The target was a low molecular weight phosphatase family protein from an Archaeoglobi archaeon.

Target sequence: MFRSILFVCVGNLCRSPMAEGIFRRMCEENGVRVRVYSAGTNACNLKVPEEAIRAAKIYGADISGHRPRQLTQEIASQYEAIIAMTRDVANRTEEIVDHEVIMTLGDFARIGDWDIPDPWGKGFDEYVRCARMIHAALEKALQRYYL

Starting minibinder sequence: GDELIDKLLEMAASNKEIYKELKKLLEEGKNDPEIRKAFSFFVYKAERADSPEHRERQLRMLIEYLREALS

Backbone model:
Amino acid sequence: MFRSILFVCVGNLCRSPMAEGIFRRMCEENGVRVRVYSAGTNACNLKVPEEAIRAAKIYGADISGHRPRQLTQEIASQYEAIIAMTRDVANRTEEIVDHEVIMTLGDFARIGDWDIPDPWGKGFDEYVRCARMIHAALEKALQRYYL
Amino acid sequence: GDELIDKLLEMAASNKEIYKELKKLLEEGKNDPEIRKAFSFFVYKAERADSPEHRERQLRMLIEYLREALS
Repeated sequence: MFRSILFVCVGNLCRSPMAEGIFRRMCEENGVRVRVYSAGTNACNLKVPEEAIRAAKIYGADISGHRPRQLTQEIASQYEAIIAMTRDVANRTEEIVDHEVIMTLGDFARIGDWDIPDPWGKGFDEYVRCARMIHAALEKALQRYYL
Repeated sequence: GDELIDKLLEMAASNKEIYKELKKLLEEGKNDPEIRKAFSFFVYKAERADSPEHRERQLRMLIEYLREALS
């Protein structure tokens, strides 16, 4: 089981902050000690969309204070596993960092192809769909590896 | 030139209003390292847009960001 996890998407504004907050909350609720953080392959200083904040709250996560950060080798080396929100992001991550454990969220949950669609620039319903898919995958991973 | 600016302007070419505004703002921000991170982010998003309408939305969101960042 991994004791430190880094979720990665492109901007670190929507999908990976939602995964970070949701999984951290799940771990806390179940007495599981895991360091949970996130980063982006192409992060920049944009605001976390209100839609992402609202969608994460459905699953008990408060990401309103999240600040995007760029994935670097130094950051990657601090975590036992890097969990990418899509296969494309996993491939991009392999191009910019050396790490022994890079997989997708679907791989982590053992549910096959489970790439999280990009909600950026879309309506609240798409953010909710993303949060639901993230929660479902992380719930399976928590049960499999930590409970 | 500037590959990120070239890509953004090429994607904006189908809408003259967006093109003109974006060209002005990209020129104003091209030497700011923090602003250039946004160029990279929006190139990624716009290139992967699933429709011309969504691509234009990405470019308009970049314009809004640049107006605020450069104000």

Every structure and binding effect described here was predicted by computer rather than measured.

The first mutant, R57E+Q58Y, changed the binder's fourth helix, where Arg57 hydrogen-bonded to the backbone of target Gly121 and Gln58 to target Trp120. As a result of the pair, predicted affinity fell. Tyr58 lay against Trp120 and hydrogen-bonded to target Asp118, but Glu57 only grazed Gly121, and binder Lys45 and His54 lost packing contacts. Those losses probably outweighed the gains, which included a salt bridge from binder Glu68 to target Lys47. The starting sequence remained the working design, the base for each mutant until one improved on it.

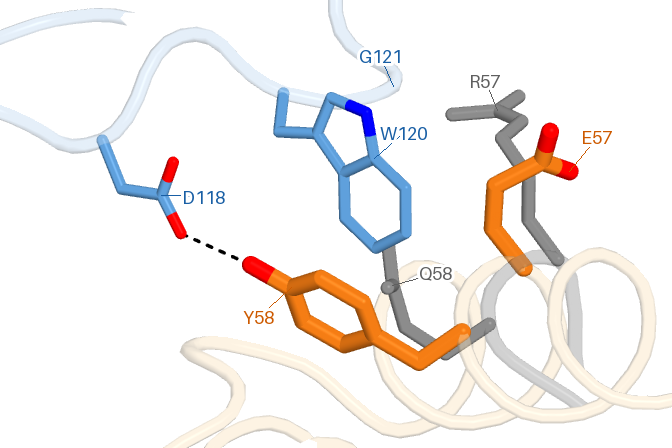
R57E+Q58Y beside target Asp118, Trp120 and Gly121, with old side chains gray, new ones orange and target residues blue. Dashes in these pictures mark polar contacts in a single prediction; the text goes by what most predictions agree on, which may be fewer bonds.

F41W enlarged a ring on the binder's third helix that nestled among target Gly11, Leu13, Cys44, Leu46 and Trp120. The call for F41W was that predicted binding was sharply down. The complex could not be modelled reliably, so the new contacts were unknown, but the indole may have been too large for the space between these loops.

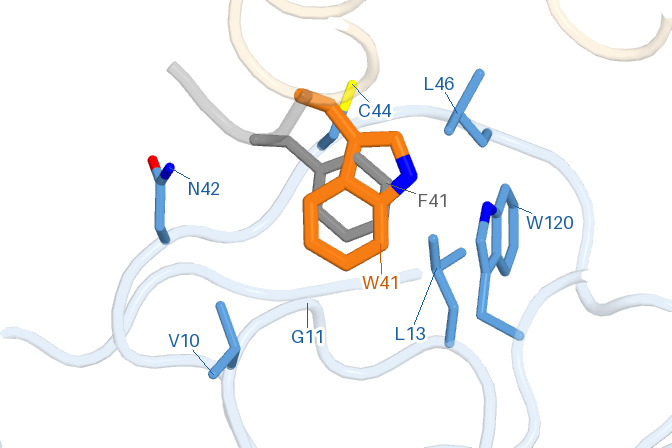
F41W among target Val10, Gly11, Leu13, Asn42, Cys44, Leu46 and Trp120.

F41Y+R48Q added a hydroxyl to the same ring and replaced binder Arg48, which formed a salt bridge with target Asp88. Its predicted effect on binding was a large impairment. No dependable structure emerged. Burying a hydroxyl without a partner is costly and could explain this, although the two substitutions were not separated here.

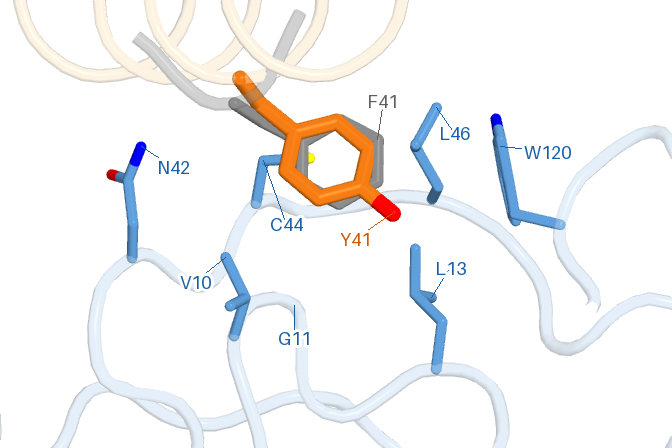
F41Y surrounded by target Val10, Gly11, Leu13, Asn42, Cys44, Leu46 and Trp120.

Y44A+R48K trimmed binder Tyr44, which rested on target Val10, and offered target Asp88 a lysine in place of arginine. Carrying both, the binder was predicted to bind worse than the working design. Neither new residue held a lasting contact, and binder Lys45, His54 and Met61 each lost some packing. Alanine was probably too short to reach Val10, though either substitution could have contributed.

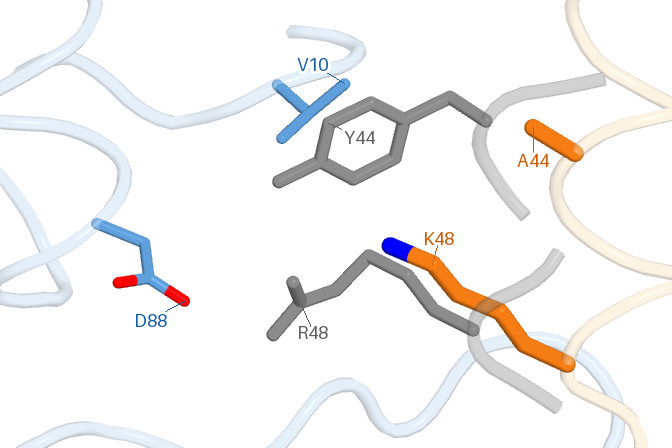
Y44A+R48K with target Val10 and Asp88.

K45M replaced a lysine on the binder's third helix that touched target Trp120 and formed a salt bridge with target Asp118, while lying near the positive charge of target Arg15. Relative to the working design, K45M strengthened the modelled association, and it was carried forward. Methionine packed against Asp118 and Trp120 and reached target Val10, while binder Gln58 settled onto Trp120. A neutral, flexible chain probably relieved the repulsion and suited these nonpolar neighbours. The gain came despite losing both the lysine's salt bridge and the one between binder Arg48 and target Asp88.

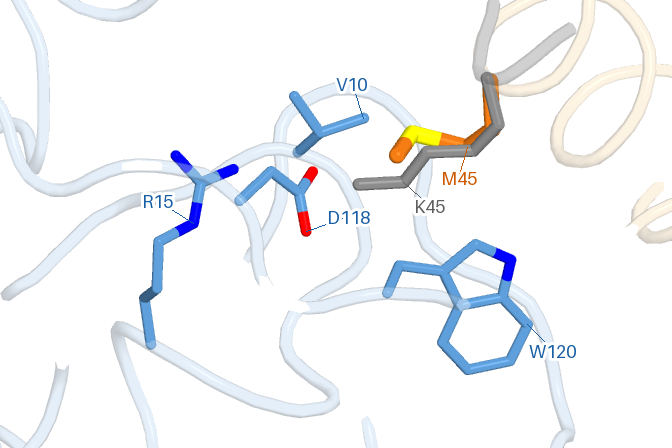
K45M beside target Val10, Arg15, Asp118 and Trp120.

Y44F+M45W removed the hydroxyl from binder Tyr44, next to target Val10, and enlarged the new methionine lying against target Val10, Asp118 and Trp120. As a result, much of the predicted affinity was lost. The binder could not be placed with confidence. A rigid indole may have crowded a spot where methionine could bend to fit, but Y44F was not tested alone.

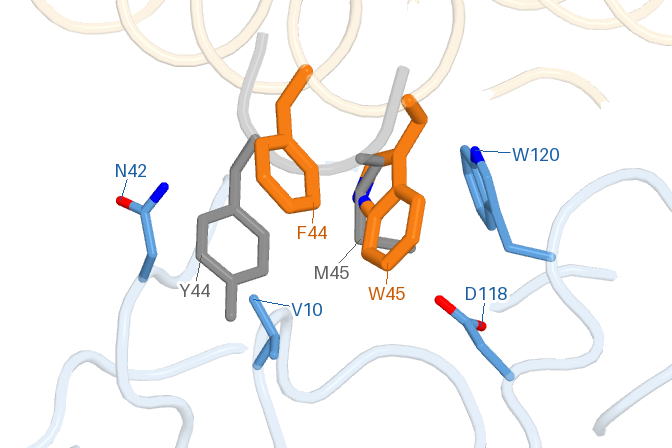
Y44F+M45W near target Val10, Asn42, Asp118 and Trp120.

F41M+M61H exchanged binder Phe41, whose contacts now included target Val10, and binder Met61, which covered target Trp120 and Gly121 from the fourth helix. Here the computed call was that binding was far down. With no trustworthy complex to inspect, the loss of a flat ring and the arrival of a more polar histidine were both plausible causes.

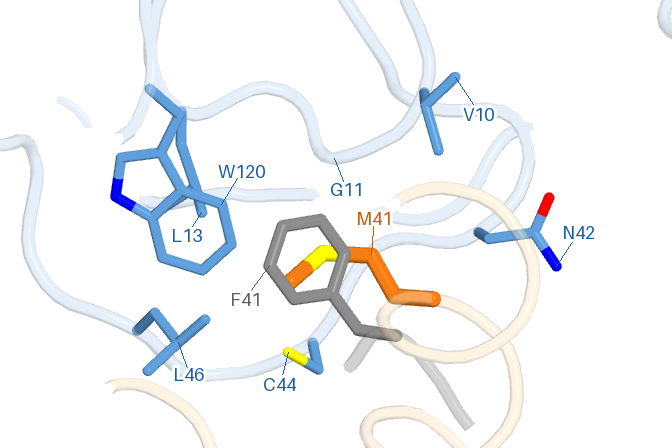
F41M among target Val10, Gly11, Leu13, Asn42, Cys44, Leu46 and Trp120.

L4M+F41Y paired a substitution at binder Leu4, a first-helix residue without a stable target contact, with tyrosine at the ring held between the target's loops. The prediction for this pair was severe impairment, and the binding geometry was unresolved. Tyrosine had now fared poorly with two different companions, which pointed toward its hydroxyl as the shared problem.

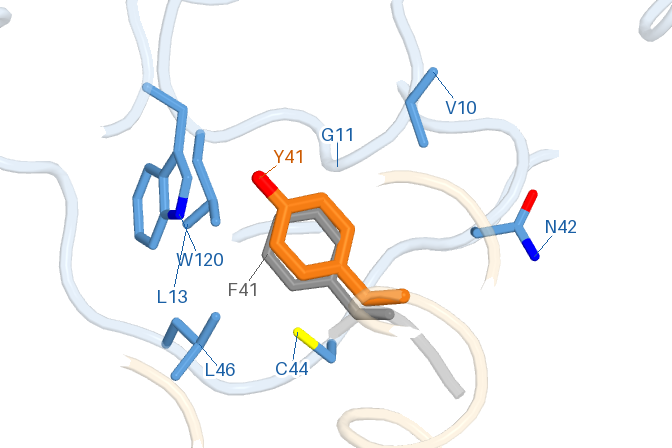
F41Y with target Val10, Gly11, Leu13, Asn42, Cys44, Leu46 and Trp120.

M61E put a carboxylate where binder Met61 lay across target Trp120 and Gly121. Carrying M61E, the binder was expected to bind far worse than the working design. No reliable arrangement was found, but this single substitution isolated the position. Glutamate would probably have had to shed water against a surface offering no compensating charge.

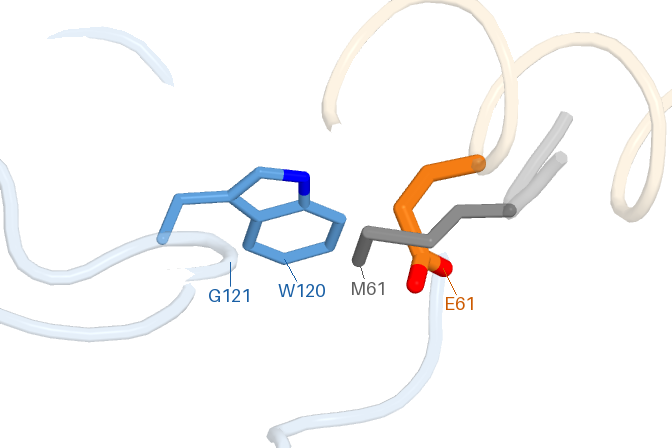
M61E next to target Trp120 and Gly121.

F42V+Y44I swapped two aromatics on the binder's third helix for smaller, branched residues. Phe42 had touched target Leu46 and Trp120, and Tyr44 target Val10. Relative to the working design, the pair strengthened the predicted association, and both were kept. Val42 retained Trp120, Ile44 touched Val10 and target Asn42, and binder Gln58 gained a hydrogen bond to the Trp120 backbone. Less bulk may have let the helix seat better, though neither substitution could be credited alone.

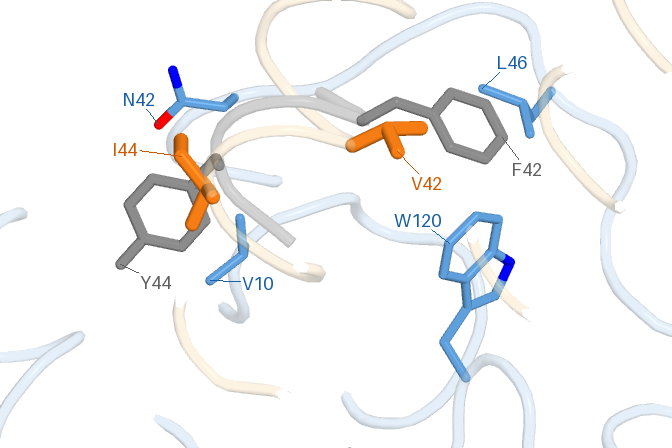
F42V+Y44I beside target Val10, Asn42, Leu46 and Trp120.

F41D+D50S replaced binder Phe41, then against target Val10, Gly11, Leu13, Cys44 and Trp120, and the binder's loop residue Asp50, which paired with target Lys122. As a result of these substitutions, computed affinity dropped steeply. The model settled on no convincing complex. A short, charged residue seemed ill suited to a largely nonpolar pocket, and removing the salt bridge may have added to the cost.

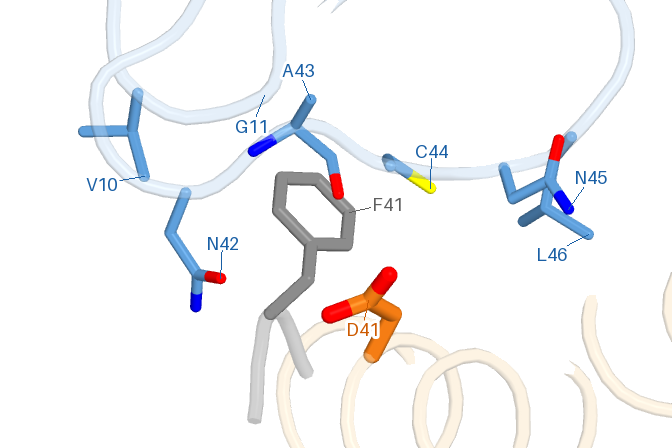
F41D among target Val10, Gly11, Asn42, Ala43, Cys44, Asn45 and Leu46.

D50M+Y65D changed that same partner of target Lys122 along with binder Tyr65, which leaned from the fourth helix onto target Asn45 and Leu46. The call was that predicted binding was down by a wide margin. The new contacts could not be established, but the mutant had given up both a charge pair and a broad aromatic surface, and either might have mattered.

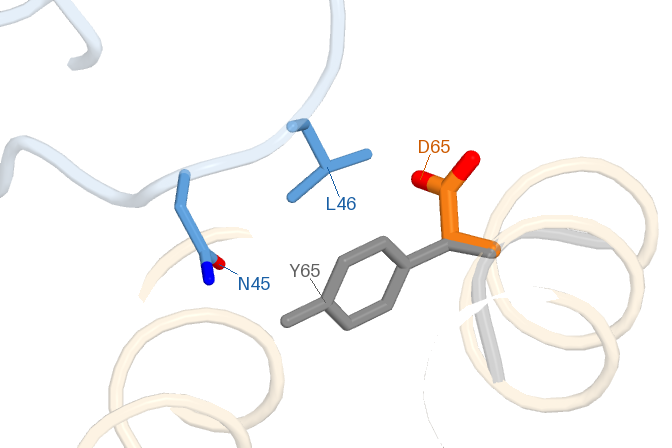
Y65D, overlaid on the earlier design's pose, beside target Asn45 and Leu46.

F41L+Q58I put aliphatic residues in place of the binder's pocket-filling Phe41 and of Gln58, which touched target Trp120 and hydrogen-bonded to its backbone. On this target, the computed verdict was probable impairment. Leu41 reached only target Gly11 and Cys44, while Ile58 merely brushed Trp120 and had no side-chain group to make the hydrogen bond. Hydrophobicity alone apparently could not replace the shape and bonding of the original pair.

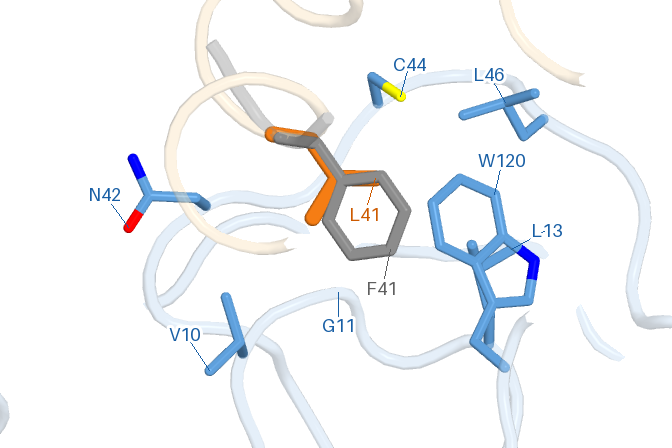
F41L amid target Val10, Gly11, Leu13, Asn42, Cys44, Leu46 and Trp120.

R57K+Y65V altered binder Arg57, hydrogen-bonded to the backbone of target Gly121, and binder Tyr65, lying on target Asn45 and Leu46. Carrying these, the binder was predicted to bind much worse than the working design. Lys57 touched Gly121 without the hydrogen bond, and Val65 kept only Leu46. These losses presumably outweighed the links regained from binder Ser40 to target Asn42 and from binder Arg48 to target Asp88.

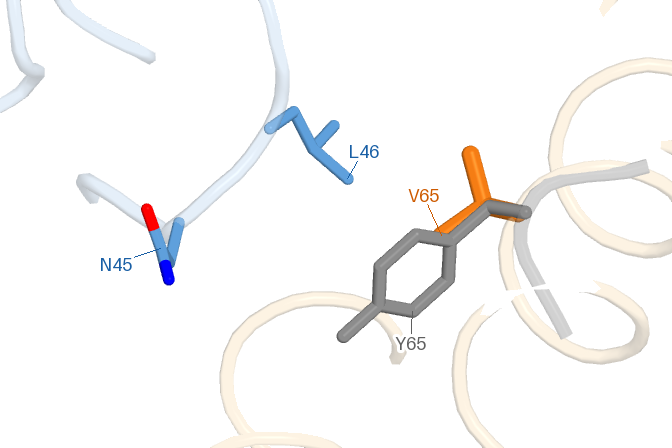
Y65V with target Asn45 and Leu46.

E34D+F41R shortened Glu34 on the binder's third helix, which only skimmed target Asn45, and put arginine in the pocket occupied by binder Phe41. Relative to the working design, this greatly weakened the modelled association. No credible binding mode appeared. Burial of a charge was the likelier cause, in keeping with the other mutants that gave up the phenyl ring.

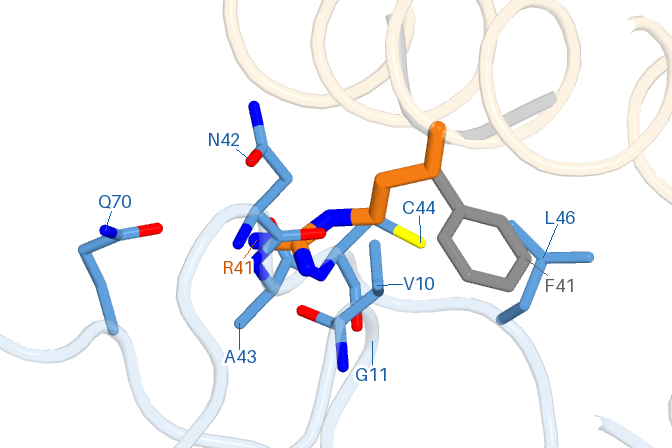
F41R, overlaid on the earlier design's pose, among target Val10, Gly11, Asn42, Ala43, Cys44, Leu46 and Gln70.

E34D+V42A combined the same shortening near target Asn45 with a trim of binder Val42, which sat against target Trp120. As a result, predicted affinity declined. Neither new residue kept a consistent contact, and binder Gln58 lost its hydrogen bond to the Trp120 backbone, although binder Ser40 gained one to target Asn42. Alanine may have been too small to support the tryptophan, but E34D could not be excluded.

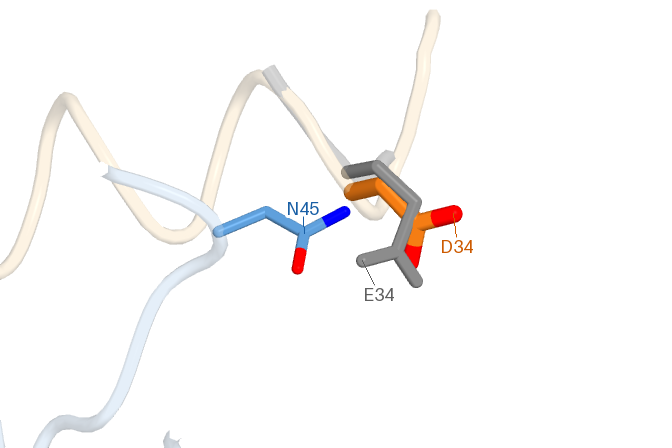
E34D near target Asn45.

R48Q+Q58E neutralized binder Arg48, by then without a regular partner, and made binder Gln58 acidic where it met the backbone of target Trp120. The computed call for this pair was that binding was heavily down. The interface could not be modelled with any certainty. Glutamate lacks glutamine's amide donor, so it may have lost the hydrogen bond while bringing negative charge near target Asp118, though the share due to R48Q was unknown.

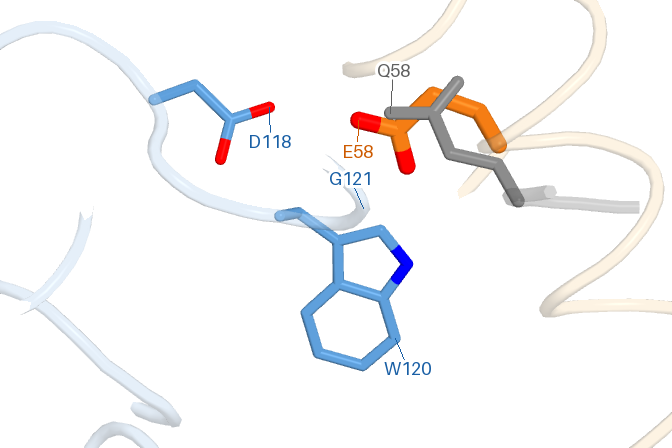
Q58E beside target Asp118, Trp120 and Gly121.

S14A+I44E changed Ser14, a binder loop residue with no persistent target contact, and binder Ile44, which touched target Val10 and Asn42. The prediction on this target was probable improvement, and both entered the working design. Glu44 still packed against Val10 and now hydrogen-bonded to Asn42, which also gained hydrogen bonds with binder Ser40. Glutamate plausibly suited this mixed site by offering methylenes to the valine and a carboxylate to the amide. Ala14 made no lasting contact, but an indirect contribution remained possible.

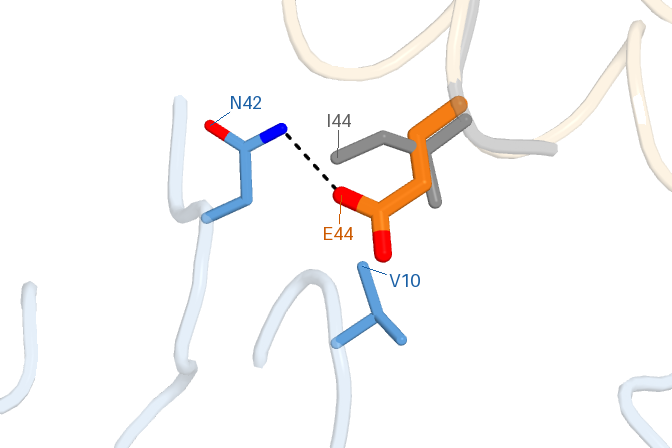
I44E with target Val10 and Asn42.

S40P+P52E replaced binder Ser40, hydrogen-bonded to target Asn42, and binder Pro52, a fourth-helix residue with no settled target contact. Carrying the pair, the binder was expected to bind far worse than the working design. Pro40 kept only the backbone hydrogen bond. Binder Lys37 left target Cys44 and binder Met61 left target Gly121, despite new contacts with target Asn45 and Leu46. Besides removing a hydroxyl, proline may have distorted the third helix, although its effect was not isolated.

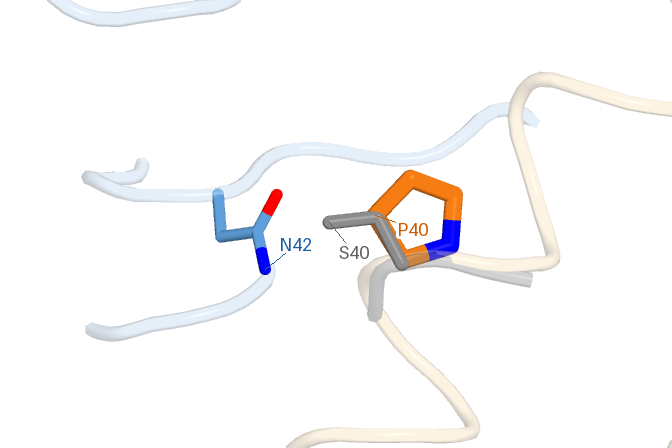
S40P next to target Asn42.

The best design overall carried S14A+F42V+Y44E+K45M. It was predicted to bind far better than the starting design, and its interface was modelled with confidence.

Final sequence: GDELIDKLLEMAAANKEIYKELKKLLEEGKNDPEIRKAFSFVVEMAERADSPEHRERQLRMLIEYLREALS

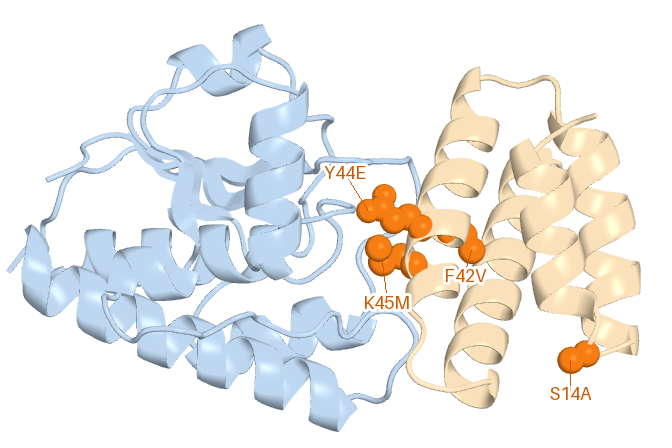
The whole final complex, with the target pale blue, the binder pale orange and side chains that differ from the start as orange spheres.

Taken together, the predictions favored a binder whose third and fourth helices presented a closely fitted nonpolar core to the target's loops. At its centre, binder Phe41 met target Val10, Gly11, Leu13, Cys44, Leu46 and Trp120, and every mutant that replaced it fared worse. Around target Trp120, the preferred binder residues were a flexible, uncharged methionine at 45, another at 61 and a compact valine at 42. Binder Tyr65 extended the packing to target Asn45 and Leu46, and binder Lys37 to target Cys44.

Around that core, the predictions favored polar side chains with specific partners: binder Ser40 and Glu44 for target Asn42, binder Glu34 for target Asn45, binder His54 and Gln58 for the backbone of target Trp120, and binder Asp50 for target Lys122. The salt bridge to target Asp88 appeared dispensable.

The clearest things to avoid in the binder were tryptophan at 41, glutamate at 61 and lysine at 45, close to target Arg15. Paired substitutions argued more tentatively against charge or a hydroxyl at 41, tryptophan at 45, alanine at 42 or 44, proline at 40, and giving up Arg57, the amide at 58 or the aromatic ring at 65.